User: My target is the ChsH2 C-terminal OB-fold domain-containing protein from Actinomycetota, and my binder is a 77-residue minibinder.

Target sequence: MAAPGTPPIIATVGPDGSLMAPLRLFYPYDRTVGAVIGRFLTSLAEKKIEGTRGVDASVHVPPLEFDPATGAALTEWVAVGDTGLVLTWSWQPEPFADNTLQQPFAWALILLDGADTPMLHAVRVASVSEMSTGMRVRAVWAAEPTPSITAIMCFEPEDAHG

Starting binder: GSTIEIIFFIDKVNDDDIYLRIEMYSDNKKQIMNFEVPRSKFKSASVVINSLELFFPDVSSEFFYYDDKLFVIISSN

Backbone model:
Amino acid sequence: MAAPGTPPIIATVGPDGSLMAPLRLFYPYDRTVGAVIGRFLTSLAEKKIEGTRGVDASVHVPPLEFDPATGAALTEWVAVGDTGLVLTWSWQPEPFADNTLQQPFAWALILLDGADTPMLHAVRVASVSEMSTGMRVRAVWAAEPTPSITAIMCFEPEDAHG
Amino acid sequence: GSTIEIIFFIDKVNDDDIYLRIEMYSDNKKQIMNFEVPRSKFKSASVVINSLELFFPDVSSEFFYYDDKLFVIISSN
Repeated sequence: MAAPGTPPIIATVGPDGSLMAPLRLFYPYDRTVGAVIGRFLTSLAEKKIEGTRGVDASVHVPPLEFDPATGAALTEWVAVGDTGLVLTWSWQPEPFADNTLQQPFAWALILLDGADTPMLHAVRVASVSEMSTGMRVRAVWAAEPTPSITAIMCFEPEDAHG
Repeated sequence: GSTIEIIFFIDKVNDDDIYLRIEMYSDNKKQIMNFEVPRSKFKSASVVINSLELFFPDVSSEFFYYDDKLFVIISSN
């Protein structure tokens, strides 16, 4: 288990070679809002969630701009649901001042119906005892959504009273 | 304004699962995310990083490896 809070140092993976399945992130991408992310955010302002389909037919949400295997621009857009399931979650007893939710909540990786990759978002529940892996959730849309990830204010249990 | 620092750890749990630890620091508060994810659902760590960046625009990031872990430091002005 990784030690919490220790500042990282510059290092290389230098194992004896016996086990090596590193997740190598190639992150050369300076942040600009390209057409793909821009469309994704604009669609959120209309309460629609879209992903892009990779060459392997998987639907990516948030969308990928380029296919990782071929480098080709991904041009097929797929609408996905605003309900899904929690793959994994971590409880946050104390929100930041900048967090949308100003109560305890869970950060979760949420696999939306129709998507093949999960999206990080907040889940609002009354207490930590209401969180479970595999639970069904639905998006709670902001009253006045903007082209931002916070157009979805949070997720809640799909069966929340109502 | 307020600043945020995000440290992203990716570790291999076994051949089928990946462990993600994300520590976020803002002012004098700390939030920790510990995620265990099936490898089949984790196409690349960039999916989670891209999701985080949607919540925290205007950040920069650095990547390096240490002890079979990928570290990403994300900080804002």

What does the site look like?

Reply: It includes a strand edge at target T88 to Q92, a loop carrying F96, and a hydrophobic surface around W107, L109 and L120. The binder's third strand pairs with that edge, while its helix lies against the hydrophobic surface. All structures and binding outcomes here are calculated, with none measured.

User: Suppose someone swapped in Q31→T, F35→N, F55→Y and L70→Y. Would that be an upgrade for binding?

Reply: No, a large predicted downgrade, with no reliable pose. Binder Q31 originally hydrogen-bonds to target N99, W107 and the E94 backbone, F35 sits against W89, W107, L109 and L120, and F55 meets W107, H121 and I149. L70 has no stable contact. Shortening Q31 and making F35 polar could both hurt, but their effects cannot be separated.

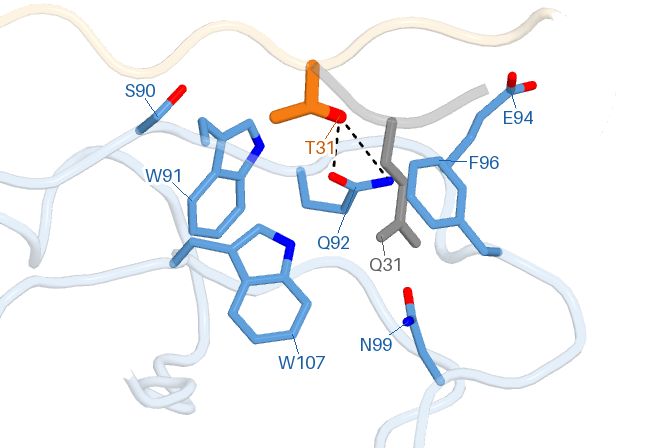
Q31→T near target Q92, N99 and W107, with the old side chain gray, the new one orange and target residues blue. These views use one predicted model apiece and draw its polar contacts as dashes; only those that persist from model to model count as bonds in the text.

User: Does the K41→Y variant represent an improvement in binding?

Reply: No, predicted binding is neither better nor worse. In this binder loop, tyrosine rests on target L87 and L111 just as lysine does. The ring probably stands in for lysine's hydrocarbon stretch.

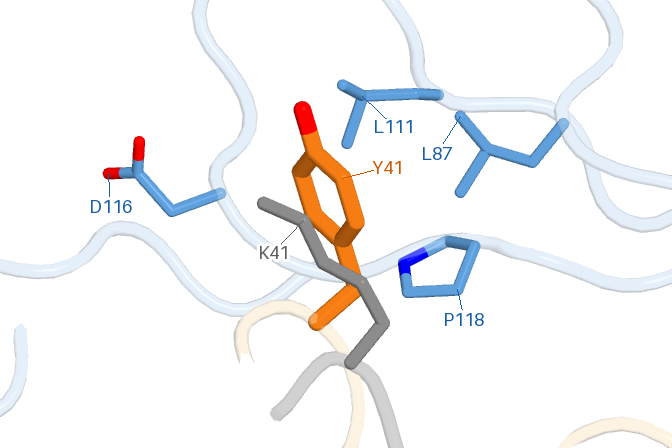
K41→Y beside target L87 and L111.

User: Suppose F9→H, Q31→D, E36→L and Y66→H were present. Would this become a poorer binder?

Reply: Yes, a poorer one in the predictions. Binder D31 hydrogen-bonds to target Q92 but gives up glutamine's bonds to E94, N99 and W107. Binder Y66's contact with target A11 disappears, as does K29's salt bridge to target E94. Binder H9 only grazes target M20, and L36 makes a backbone bond to target T88. No single substitution can be blamed.

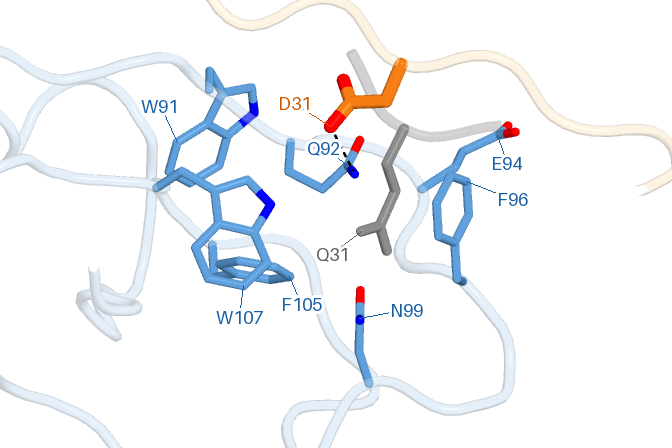
Q31→D among target Q92, E94, N99 and W107.

User: Comment on whether N50→M favours or disfavours binding.

Reply: It is predicted to do neither. On the binder helix, asparagine only brushes target Y27, whereas methionine reaches I37 and P62. The added packing brings no clear benefit, so the starting design remains the current lead.

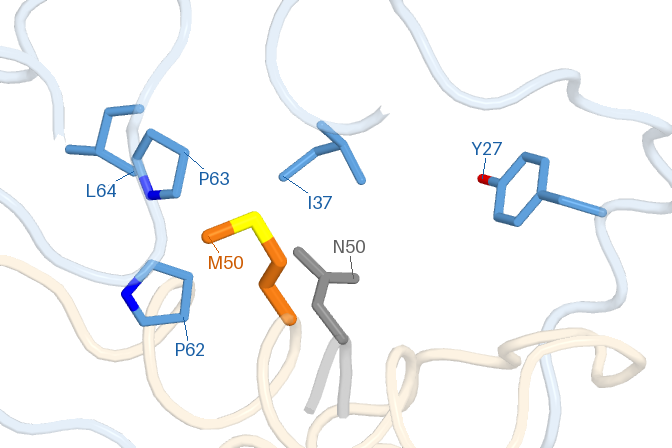
N50→M near target Y27, I37 and P62.

User: Would swapping in Q31→I alone be an upgrade?

Reply: No, a predicted downgrade. Isoleucine still lies against target Q92 and F96, but its side chain cannot hydrogen-bond to E94, N99 or W107. Neighbouring binder I32 also loses its backbone bond to target Q92. Glutamine's amide therefore seems to matter beyond filling space.

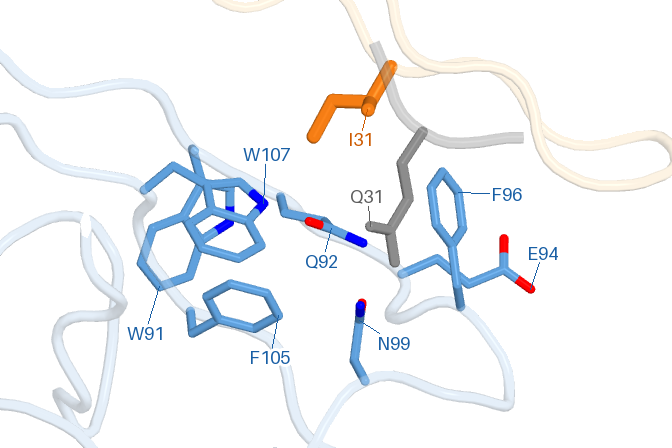
Q31→I beside target Q92, F96, N99 and W107.

User: Does the S26→K variant improve binding?

Reply: Yes, a computed improvement. On the binder's second strand, lysine keeps serine's contact with target F96 and adds a salt bridge to D98. A long side chain with a positive tip plausibly suits an aromatic ring beside an acid. The pose also adjusts, giving binder I32 a backbone bond to target S90. This design becomes the current lead.

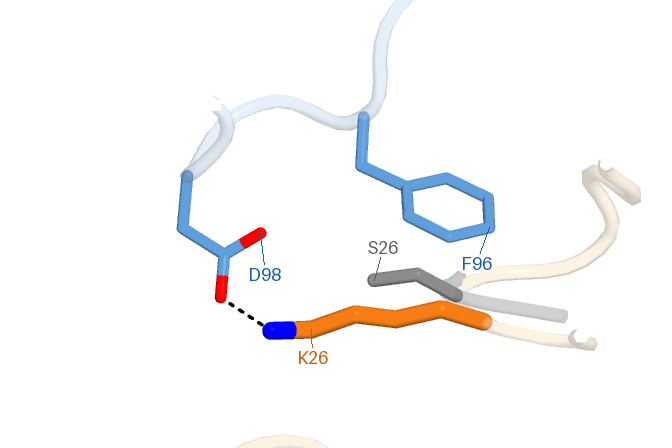
S26→K with target F96 and D98.

User: If F55→W were present, would the current lead become a poorer binder?

Reply: No, it is expected to be about as good. Tryptophan retains contact with target W107, H121 and I149, reaches T150 and hydrogen-bonds to the L120 backbone. However, binder V48 loses touch with target L109, which may offset those gains.

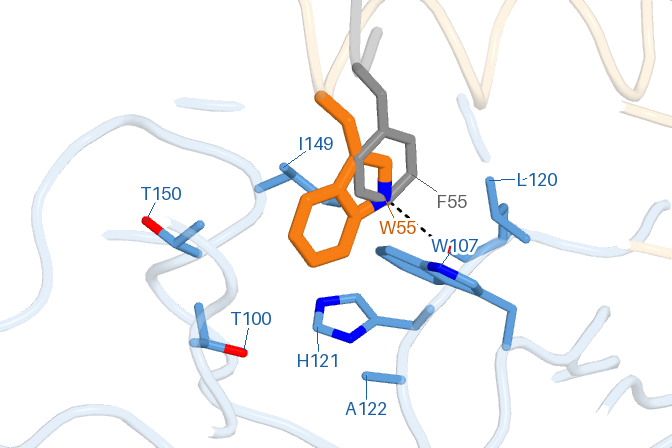
F55→W among target W107, L120, H121 and I149.

User: Do M24→I, E36→K, S51→N and S61→P together favour or disfavour binding?

Reply: They favour predicted binding, and all join K26 in the current lead. Binder P61 gains packing against target Y29, while I24 keeps methionine's contact with target F96 but not W107. Binder K36 preserves a backbone bond to target T88. Like serine, binder N51 touches target P62 and L120 and bonds to the L120 backbone. As the pose shifts, binder V47 meets target L64 and binder F55 meets target L120. This design alone cannot apportion the credit.

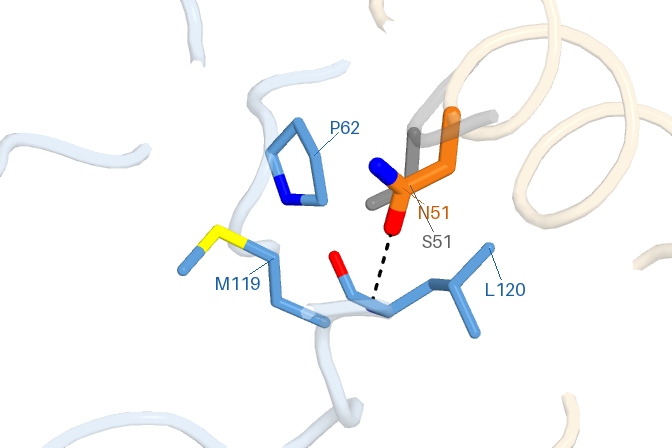
S51→N beside target P62, M119 and L120.

User: Suppose someone swapped in K41→D. Would that be an upgrade?

Reply: No, a modelled downgrade. Lysine's packing on target L87 and L111 vanishes, and aspartate finds no lasting partner. It is probably too short and polar for those leucines, and target D116 nearby may repel it.

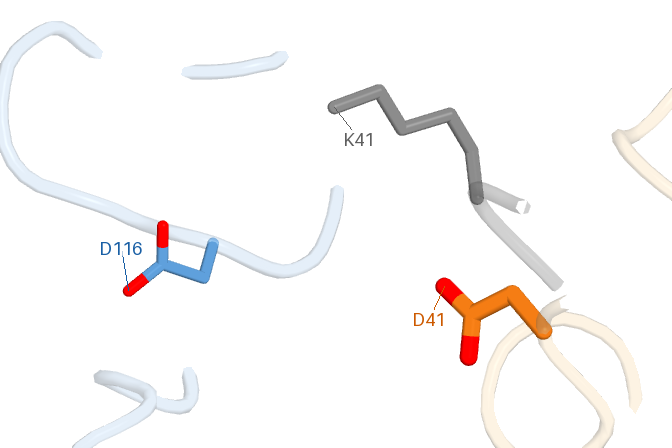
K41→D near target D116, with the old binder overlaid on the new pose.

User: Does the P57→I variant represent an improvement?

Reply: No, a predicted regression, with the binder in a different pose. Neither residue has a stable target contact, so direct contacts do not explain it. Proline may help shape the loop after the binder helix.

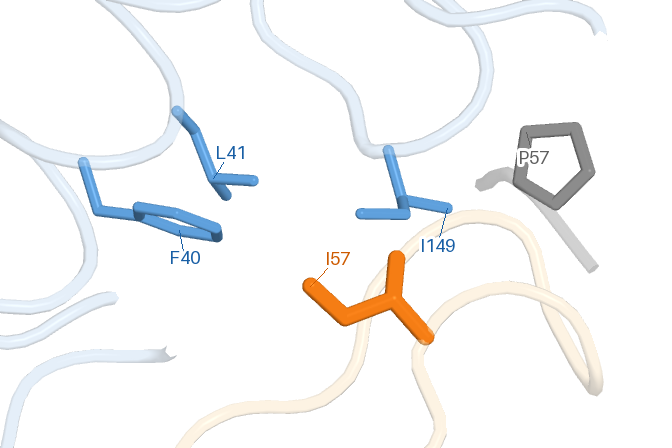
P57→I with target F40, L41 and I149, the old binder overlaid on the new pose.

User: Suppose T3→I, Y25→W, F35→R and L54→F were present. Would binding be poorer?

Reply: Yes, far poorer by prediction, and no dependable pose emerges. In the current lead, binder T3 and Y25 make no consistent target contact, L54 touches target I149, and F35 nestles among target W89, W107, L109 and L120. Putting a charge in that hydrophobic patch is a likely cause, though the other substitutions may contribute.

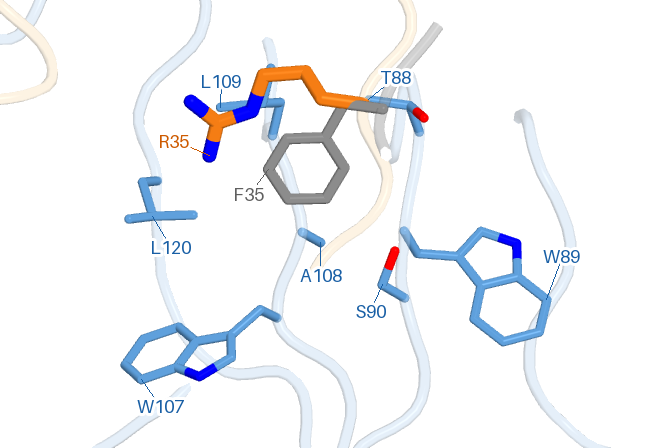
F35→R among target W89, W107, L109 and L120, with the variant overlaid on the earlier pose.

User: Comment on whether reverting N51→S favours or disfavours binding.

Reply: It disfavours computed binding. Serine keeps the packing and backbone bond at target L120 but loses P62, and binder V47 moves from target L64 to P118. This suggests asparagine contributes to the earlier joint gain, perhaps by seating the helix better.

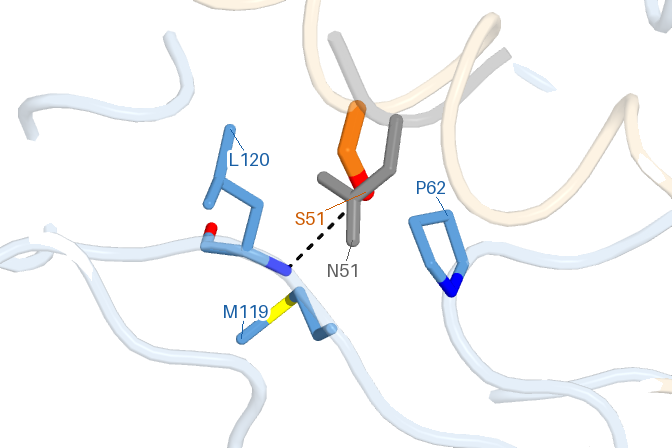
N51→S beside target P62 and L120.

User: Would swapping in K41→A be an upgrade?

Reply: No, a predicted downgrade. Alanine only skims target L87 and D116 to P118, and misses L111. Since tyrosine is tolerated here while aspartate and alanine are not, reaching both leucines seems more important than carrying a positive charge.

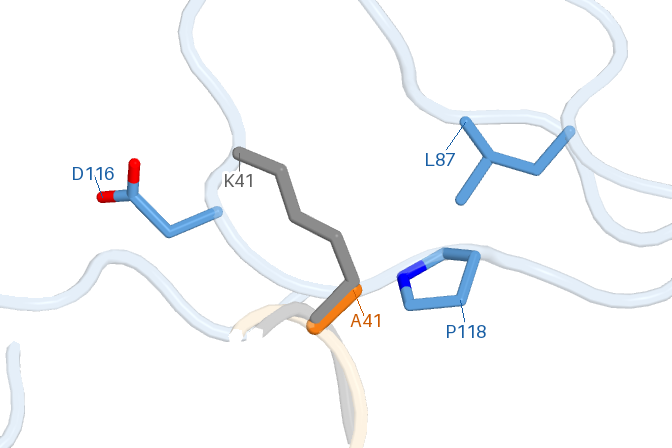
K41→A near target L87, D116 and P118, with the old binder overlaid on the new pose.

User: Is the L52→M variant an improvement?

Reply: No, a regression in the predictions. Both residues contact target L120 from the binder helix, so the contacts offer little explanation. Leucine's branched, less flexible shape may fit better.

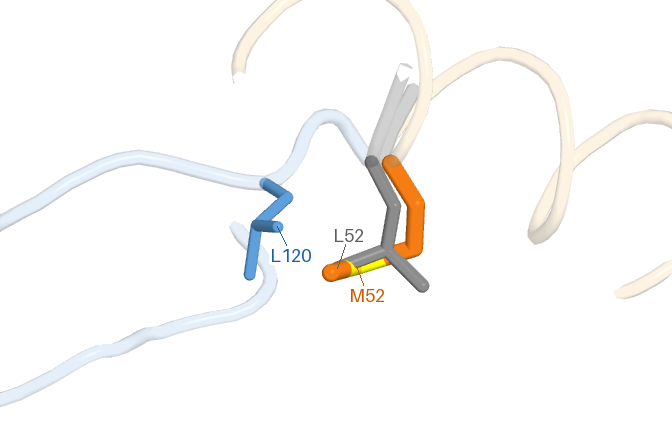
L52→M against target L120.

User: With V13→W present, would this become a poorer binder?

Reply: No, it is modelled as about equally good. Valine on the binder's first strand has no regular target partner, and tryptophan merely grazes target L19. Extra bulk at this margin appears to add little.

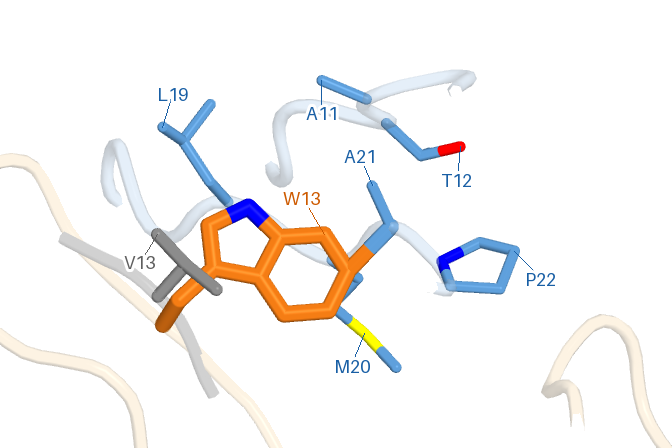
V13→W near target L19, M20 and A21.

User: Do I24→L, K29→R, Q31→K and L54→Q favour or disfavour binding?

Reply: They strongly disfavour predicted binding. Binder K31 still bonds to the target E94 backbone, but glutamine's bonds to N99 and W107 are gone. Binder R29 trades packing on target F96 for a salt bridge with E94, while L24 and Q54 retain contact with target F96 and I149, respectively. Losing Q31 fits the isoleucine result, but may not explain the whole drop.

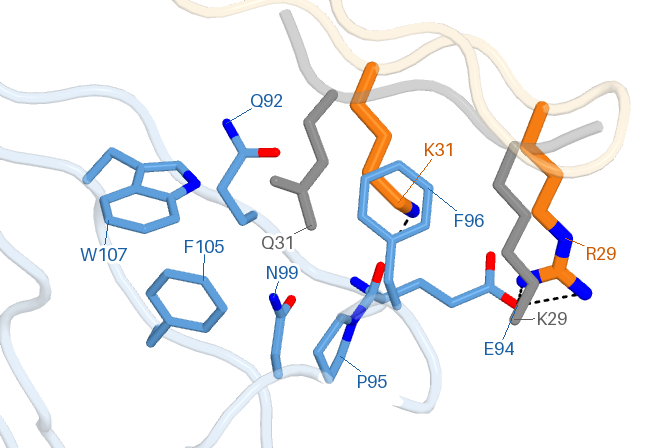
Q31→K and K29→R around target E94, F96, N99 and W107.

User: Suppose someone swapped in I24→W, M33→N, L52→F and P61→D. Would that be an upgrade?

Reply: No, a large predicted downgrade, without a trustworthy pose. In the current lead, binder I24 lies against target F96, M33 against S90 and W107, L52 against L120, and P61 against Y29. Larger rings could crowd these contacts and polar replacements could weaken them, but the cause is unresolved.

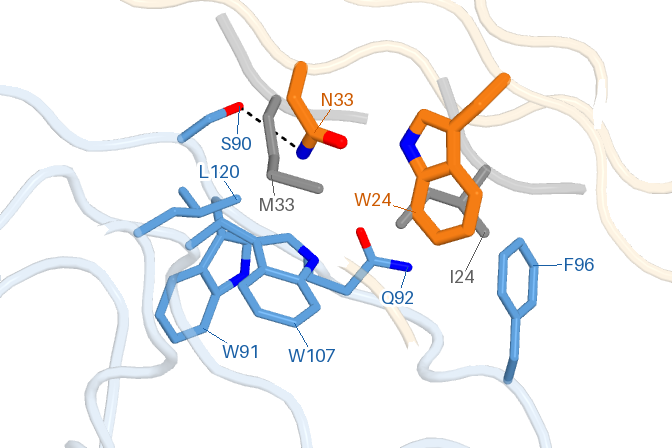
M33→N and I24→W near target S90, F96 and W107.

User: Which design comes out best, and what does this target want?

Reply: The best carries M24→I, S26→K, E36→K, S51→N and S61→P. It has a confidently modelled interface and better predicted binding than the start.

Final binder: GSTIEIIFFIDKVNDDDIYLRIEIYKDNKKQIMNFKVPRSKFKSASVVINNLELFFPDVSPEFFYYDDKLFVIISSN

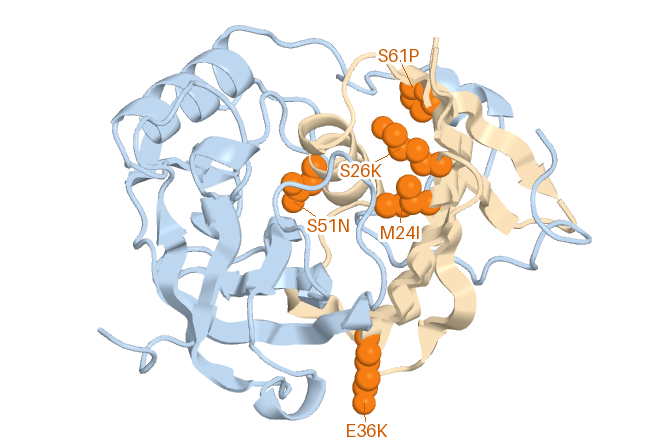
The final complex, with the target pale blue, the binder pale orange and substituted side chains as orange spheres.

The predictions favour a binder strand whose backbone, at positions 32, 34 and 36, pairs with target Q92, S90 and T88. Beside it, they favour glutamine at binder position 31 for hydrogen bonds to target E94, N99 and W107, and lysine at 26 to reach target D98. Binder position 41 needs enough hydrocarbon to cover target L87 and L111, as lysine or tyrosine provides.

On the binder helix, the preferred residues are asparagine at 51 and leucine at 52 against target L120, with an aromatic ring at 55 against W107 and I149. Hydrophobic binder M33 and F35 also cover target W107, although their importance is inferred from contacts and combined substitutions.

The predictions argue against replacing binder Q31 or P57, shortening K41, or making the hydrophobic centre polar. Extra contacts alone, as with M50 or W55, do not ensure better predicted binding.